# Editing a minibinder against a Phocoenobacter uteri antigen

Our target was the 70 kDa antigen of Phocoenobacter uteri, and the chain shown may be just one domain of it.

Target sequence: MLGEIIEVCNYGYHVELSTDVVGLVHKSEITYFDRKPKTENYYKKGDKINVKLLKFNEQRVDLSIKQVEPNPYDIFIEQNQVGDVLNGVISNCVKFGYFVELVKGVEGLAHIKSNMNTQFNQGDRVSVEILSINNKKIALKVLK

The starting minibinder, 68 residues long: GNEEEEREVEQFLDLAWYLVMTKGPNLTEKDVREHRRELEEVTKGLSPEARRIIMKRFYELVREVMNQ

Computed backbone of the complex, before any changes:
């Protein structure tokens, strides 16, 4: 449904849906592609945006911008399964392994165990095998 | 700051999930002890509250897979 942003706050947007109907888009509902979005970087007062109704009660109408589109994770798991070998890009290097972007908005974790002599940097392309998919999380093994 | 620690907590929650769920029903008590030690070691630099959140989630996941 279409709404108009009437207030930008650090926690989200107040969005007018119709006369006397105002809902909230929490900042976590802006996009699948930024985990810590700043509201001022995405929309401003007066912008007209498409939103999805999440829930409502007498005190609040909760809205989402991102959920107008399918979650990239849900698309990914329709096309991929445990055992699949994919190319990914190292998105973050941590002490216990690597976070690997498989497609935009979908990231998995590869534990350091299997490749102790090879170090990767952010931005490196790697081949990975899907070990497990559960609860919007993906476990990987780096192959090369 | 607090943003950096929050990001690290999210990463360690993913690690806790990884350690438990890659074993799933095959998770043993030995595995749990080994994973606990790994989590305790890698989280030493975090606040006590952050460590509690991570370990709480770890044991919640362990109970889920070992009791089901």
């Amino acid at each position: 449904m279409l709404g108009e942003i009437i207030e930008v706050c650090n926690y989200g947007y107040h969005v007018e849906l119709s006369t006397d109907v105002v809902g909230l888009v929490h900042k976590s509902e802006i996009t699948y592609f930024d985990r810590k979005p700043k509201t001022e970087n995405y929309y401003k007062k007066g912008d007209k945006i498409n939103v999805k109704l999440l829930k409502f009660n007498e005190q609040r109408v909760d809205l989402s911008i991102k959920q107008v589109e399918p979650n990239p994770y849900d698309i990914f798991i329709e096309q991929n399964q445990v055992g699949d070998v994919l190319n990914g890009v190292i998105s973050n290097c941590v002490k216990f392994g690597y976070f690997v972007e498989l497609v935009k908005g979908v990231e998995g974790l590869a534990h350091i165990k299997s490749n102790m002599n090879t170090q990767f940097n952010q931005g490196d392309r790697v081949s990975v095998e899907i070990l497990s998919i559960n609860n919007k999380k993906i476990a990987l093994k780096v192959l090369k | 700051g607090n943003e950096e620690e929050e990001r690290e907590v999210e990463q360690f929650l993913d690690l806790a999930w990884y350690l438990v769920m890659t074993k799933g029903p095959n998770l043993t008590e030995k595995d749990v002890r080994e994973h606990r030690r790994e989590l305790e070691e890698v989280t030493k630099g975090l606040s006590p509250e952050a460590r509690r959140i991570i370990m709480k989630r770890f044991y919640e996941l362990v109970r889920e897979v070992m009791n089901q």

The site lay across several target strands and their adjoining loops. It mixed nonpolar side chains, such as F96, F99 and L109, with polar and charged ones, such as R35, H111 and K137.

All the structures and outcomes here were computed, and none was confirmed by experiment. Each variant was made by editing the current lead, meaning the best binder so far, and was compared with it.

## Helix 1 and its neighbour

The first variant combined D14→E in helix 1 with E38→K in helix 2, and was predicted to associate less readily than the starting design. One edit lengthened an acid and the other reversed a charge. Neither design could be placed reliably on the target, so contacts offered no explanation.

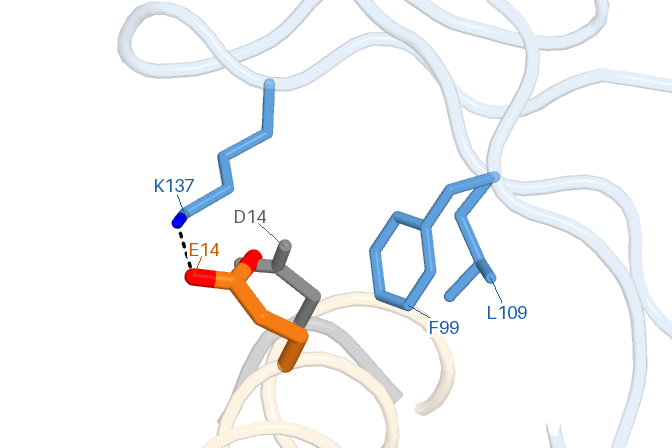
D14→E near target F99, L109 and K137, with the old side chain gray, the new one orange and target residues blue. In every panel, a dashed line is a polar contact in that particular model; a bond that most other predictions lack is treated as absent in the text.

Here's the takeaway for L15→F with W17→K, both in helix 1: predicted binding deteriorated. An aromatic ring arrived at one position while another gave way to a flexible cation, and the binder's placement remained uncertain.

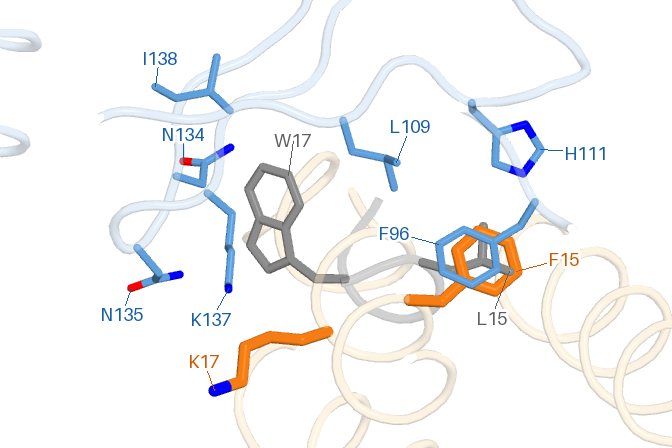
L15→F and W17→K with target F96, L109, N135 and K137.

According to the prediction, L15→S alone bound worse than the current lead. Serine offers less nonpolar surface than leucine and favors helices less. Either might have mattered, but there was no dependable complex to check.

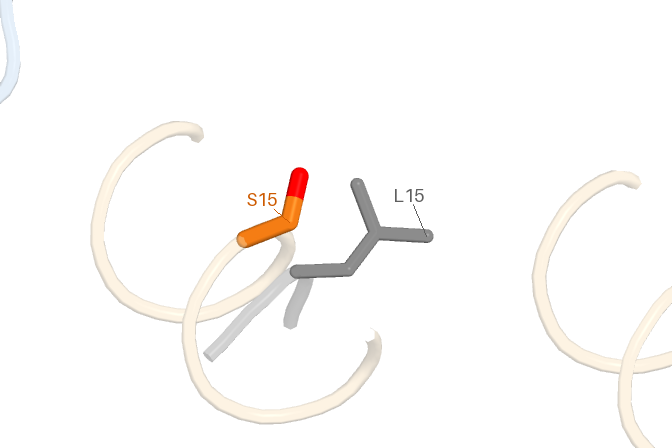
L15→S, with the old binder laid onto the new pose and no target residue close enough to draw.

The F12→Y and L15→Y variant was expected to associate less readily than the current lead. It put two hydroxyl-bearing rings about a turn apart on helix 1, with no trustworthy contacts to interpret.

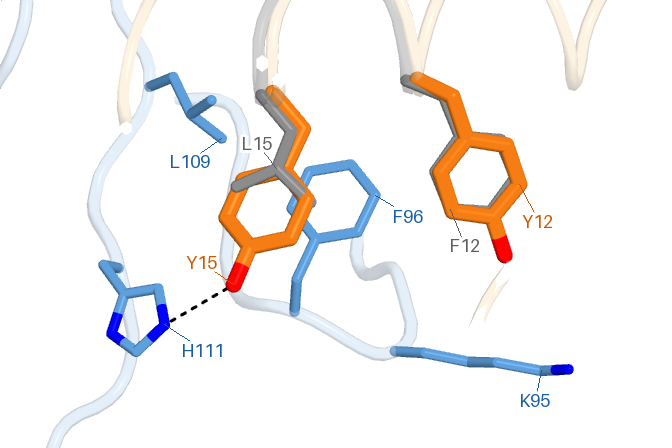
F12→Y and L15→Y near target K95, F96, L109 and H111.

For E6→K with E10→Q, early in helix 1, modelled binding weakened. Losing two acids and adding a lysine may have suited this site's positive charges poorly, though the pose was too uncertain to say.

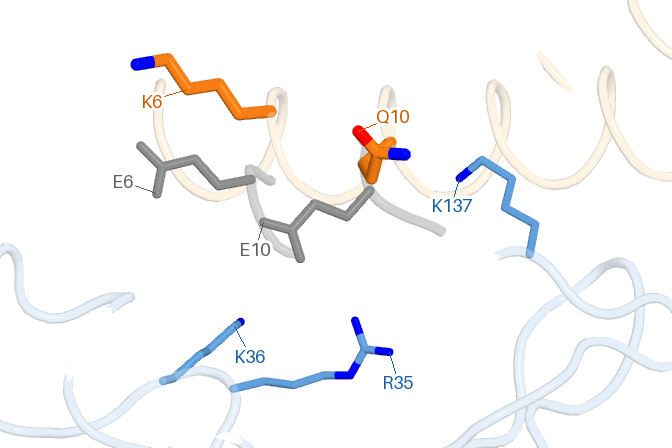
E6→K and E10→Q with target R35, K36 and K137.

Pairing E6→K with L19→R, farther along that helix, gave a variant predicted to bind worse than the current lead. This binder was also more positive and also lacked a clear placement. The starting design stayed in front.

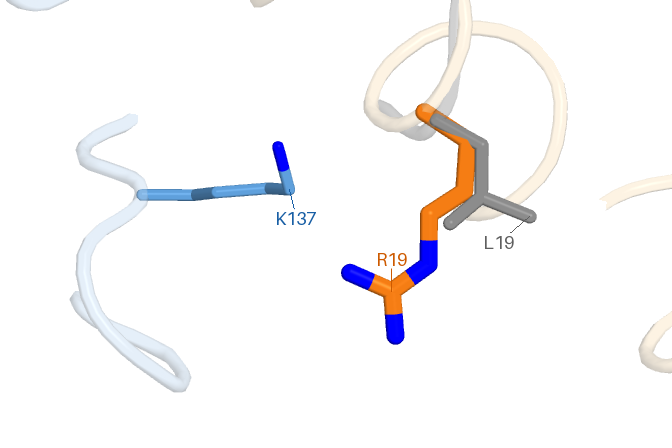
L19→R near target K137, with the old binder laid onto the new pose.

## The basic residues and H111

The variant with R7→E and D14→S, both in helix 1, was predicted to associate more readily than the current lead. Now we had a pose to read. Binder E7 formed a salt bridge with target R35 and rested against K36, while binder S14 lay against target F99 and hydrogen-bonded to K137.

An acid plausibly suited that basic loop better than arginine, and neutral serine may have sat more comfortably beside a phenyl ring than aspartate. Neither edit was tested alone, and both were carried forward.

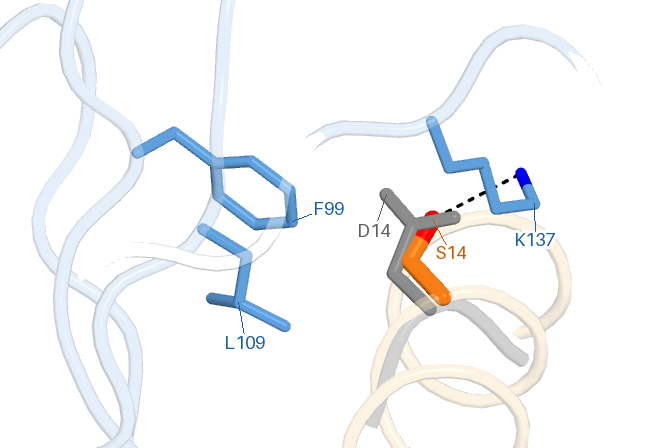
D14→S with target F99, L109 and K137.

The takeaway for E34→D with E38→D, in helix 2, was that predicted binding deteriorated. Binder E34 had made no lasting contact, whereas E38 had leaned on target H111 and hydrogen-bonded to it. With both acids shortened, the placement became uncertain, perhaps because aspartate could not reach the histidine.

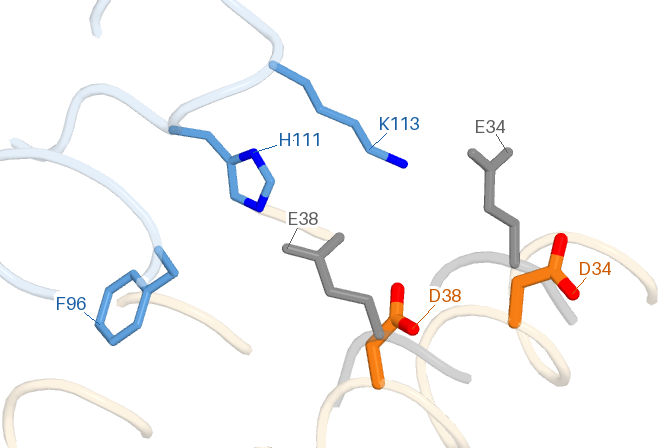
E34→D and E38→D near target F96, H111 and K113.

According to the prediction, E7→A with Y18→H, both in helix 1, bound far worse than the current lead. Binder Y18 had nestled against target L109, H111 and A139 and hydrogen-bonded to the backbone of L140. Histidine is shorter, and alanine cannot form the salt bridge to target R35. No reliable pose remained, and either edit could have contributed.

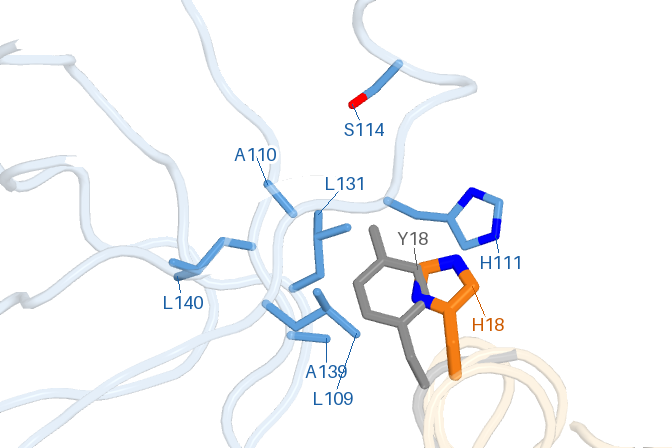
Y18→H among target L109, H111, A139 and L140.

The E7→K and Y18→V variant was expected to associate about as readily as the current lead, and was not kept. Binder K7 had no steady partner, and V18 retained target L109 and A139 but lost H111 and the backbone hydrogen bond.

Elsewhere, binder E10 took over the salt bridge to target R35, binder L15 met target L109, and binder W17 met target I133. Those gains may have compensated. Evidently, neither E7 nor Y18 was indispensable to the binder.

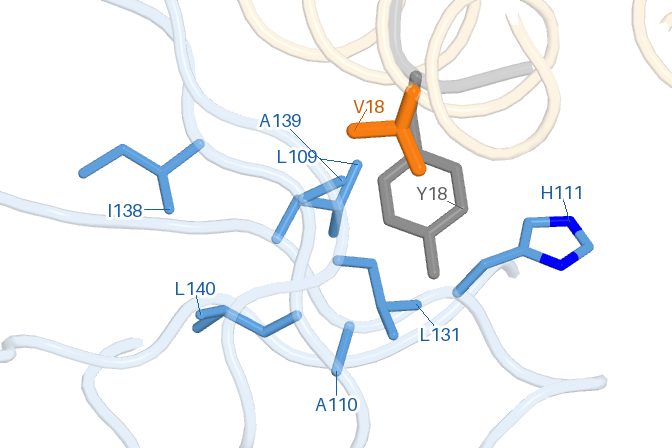
Y18→V among target L109, H111, L131 and A139.

For E7→Q with L15→D, computed binding deteriorated sharply, and the binder no longer had a definite position. Its L15 had rested on target F96, and putting a carboxylate against that ring was probably costly. Glutamine also gave up the salt bridge to target R35, although the previous variant had tolerated losing E7.

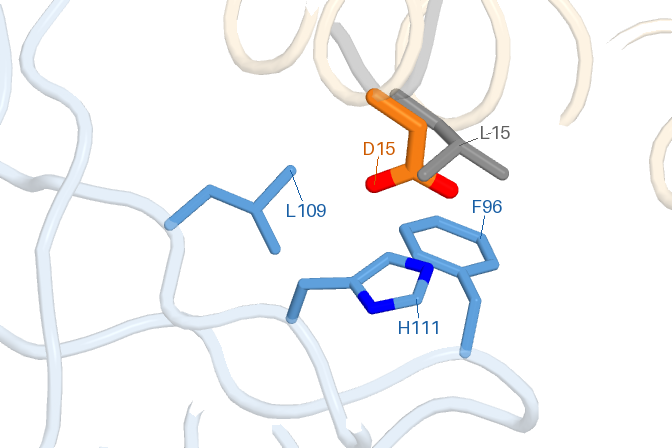
L15→D near target F96, L109 and H111, with the variant laid onto the earlier design's pose.

E38→Q alone, in helix 2, was predicted to bind worse than the current lead. The pose, with its hydrogen bond to target H111, became unreliable. Glutamine has about the same reach as glutamate and can still hydrogen-bond, so the result suggested that the charge mattered.

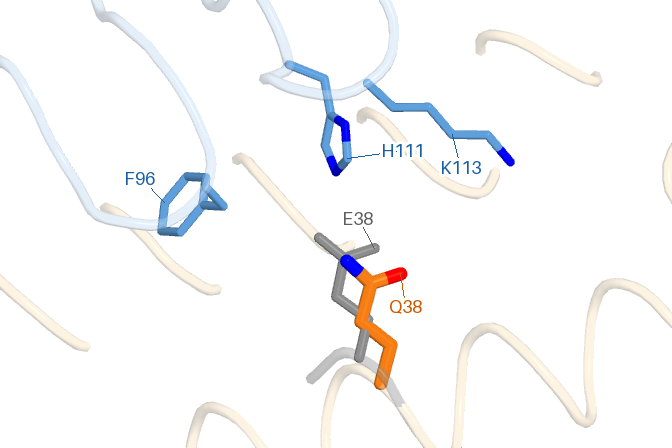
E38→Q with target F96, H111 and K113.

## The phenylalanines and the nearby strands

The variant with E10→D and F12→L, in helix 1, was modelled as associating more readily than the current lead, and both edits were kept. Neither acid at binder position 10 had a steady partner, and leucine touched target F96 as phenylalanine had. Leucine may have fitted that ring better, but the contacts did not explain the gain or show which edit supplied it.

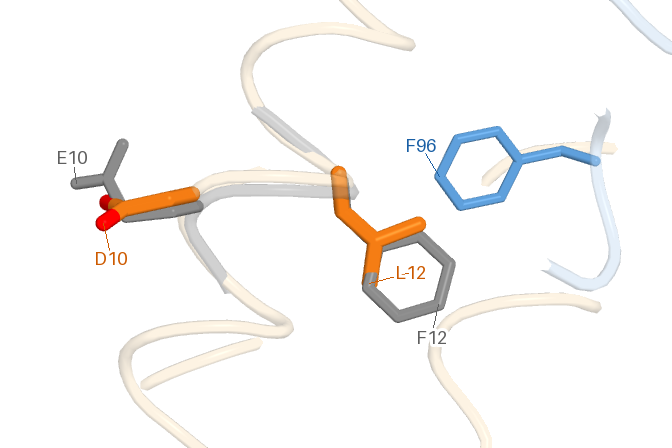
F12→L and E10→D with target F96.

Here's the takeaway for Y18→W with L19→S: predicted binding fell steeply. Tryptophan is bulkier than tyrosine and lacks the hydroxyl that could bond to the backbone of target L140. Binder L19 had only grazed target H111, but serine might have weakened the helix. There was no credible pose to help separate these possibilities.

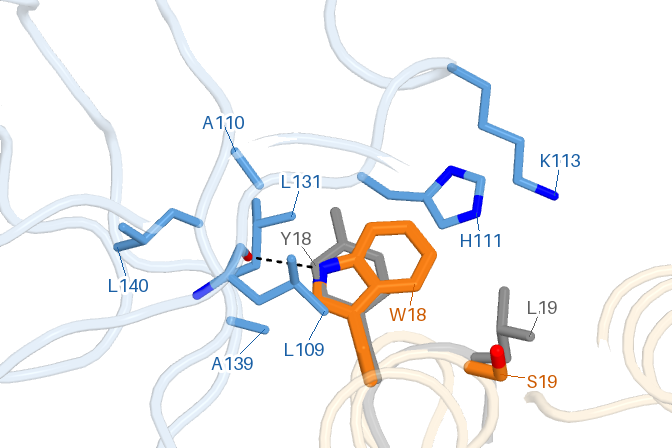
Y18→W and L19→S near target L109, H111, A139 and L140.

According to the prediction, S14→D with W17→P bound far worse than the current lead, and its placement was unresolved. Binder W17 had spread across target S132, N134, N135 and K137 through A139. Proline offers much less surface and tends to break helices. Aspartate, meanwhile, restored a charge where serine had met target F99 and K137.

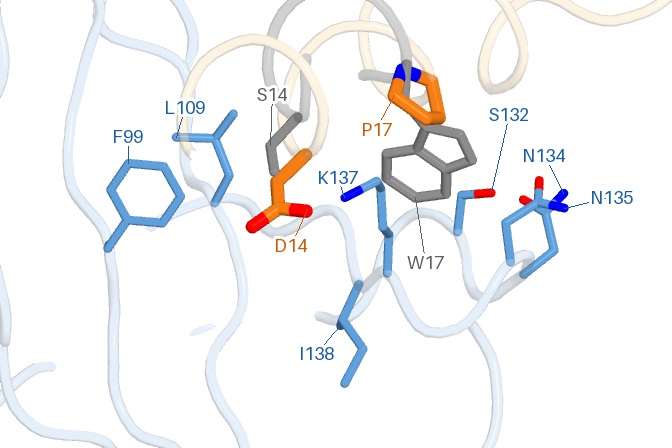
S14→D and W17→P near target F99, N134, N135 and K137, with the variant laid onto the earlier design's pose.

The Q11→V and L19→Q variant, again in helix 1, was expected to associate far less readily than the current lead. Binder Q11 had lain against target F99, and binder L19 had just brushed target H111; neither replacement could be placed with confidence. Short, branched valine may have cost both reach and helix stability, though its effect was not isolated.

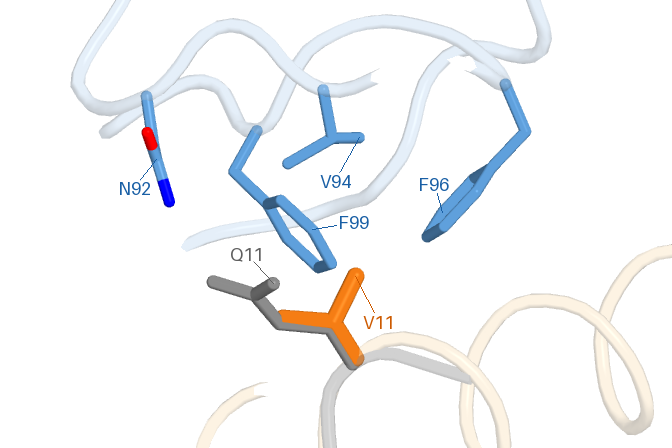
Q11→V near target N92, V94, F96 and F99, with the variant laid onto the earlier design's pose.

## The surface around N135

For W17→N alone, predicted binding improved, and the edit was kept. Tryptophan had covered a broad patch and hydrogen-bonded to target N134 and N135. Asparagine retained only a hydrogen bond to target N135 and contact with K137.

Its neighbours, however, gained partners: binder S14, L15 and Y18 now pressed against target K137, L109 and L131, respectively. A compact, neutral amide may have suited this polar edge and let the rest of helix 1 settle closer.

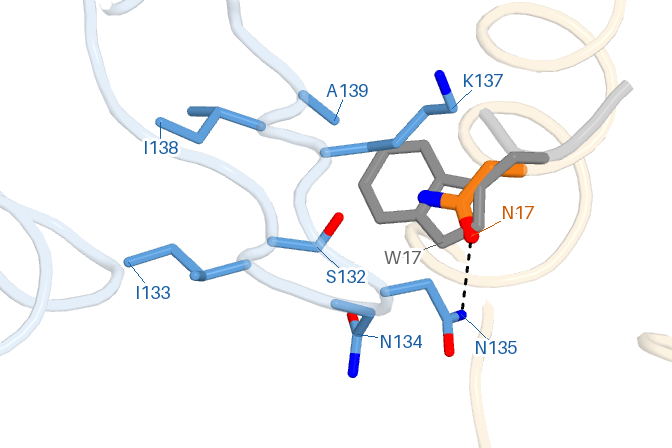
W17→N with target S132, N134, N135 and K137.

## The interface as a whole

That variant was the best overall, carrying R7→E, E10→D, F12→L, D14→S and W17→N. It was predicted to bind far better than the starting design, through a confidently modelled interface.

Final sequence: GNEEEEEEVDQLLSLANYLVMTKGPNLTEKDVREHRRELEEVTKGLSPEARRIIMKRFYELVREVMNQ

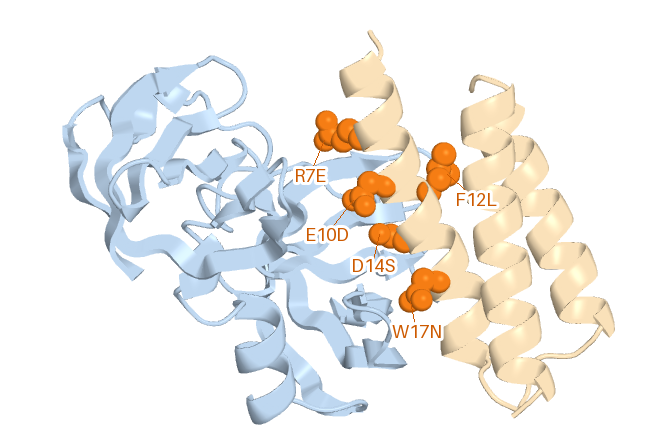
The final complex, with the target pale blue, the binder pale orange and side chains that differ from the start as orange spheres.

So what did this target want? The predictions favored a helix laid along its nonpolar patch, with binder Q11 on target F99, binder leucines 12 and 15 on target F96, and binder Y18 among target L109, H111, L131 and A139. Binder M21 and T22, never edited, extended the contact to target N134 and L131.

Around that patch, the favored design used acids and small polar side chains. Binder E7 and D10 ended up in salt bridges with target K36 and K137, while binder S14 and N17 hydrogen-bonded to target K137 and N135. On helix 2, position 38 appeared to need both the length and the charge of glutamate to engage target H111.

The predictions argued against replacing binder L15 or E38 and, from paired edits only, against valine at 11, proline at 17, and histidine or tryptophan at 18, where valine was tolerated in one pairing. They did not simply reward bulk: at position 17, they preferred a small amide to a tryptophan that touched more of the target.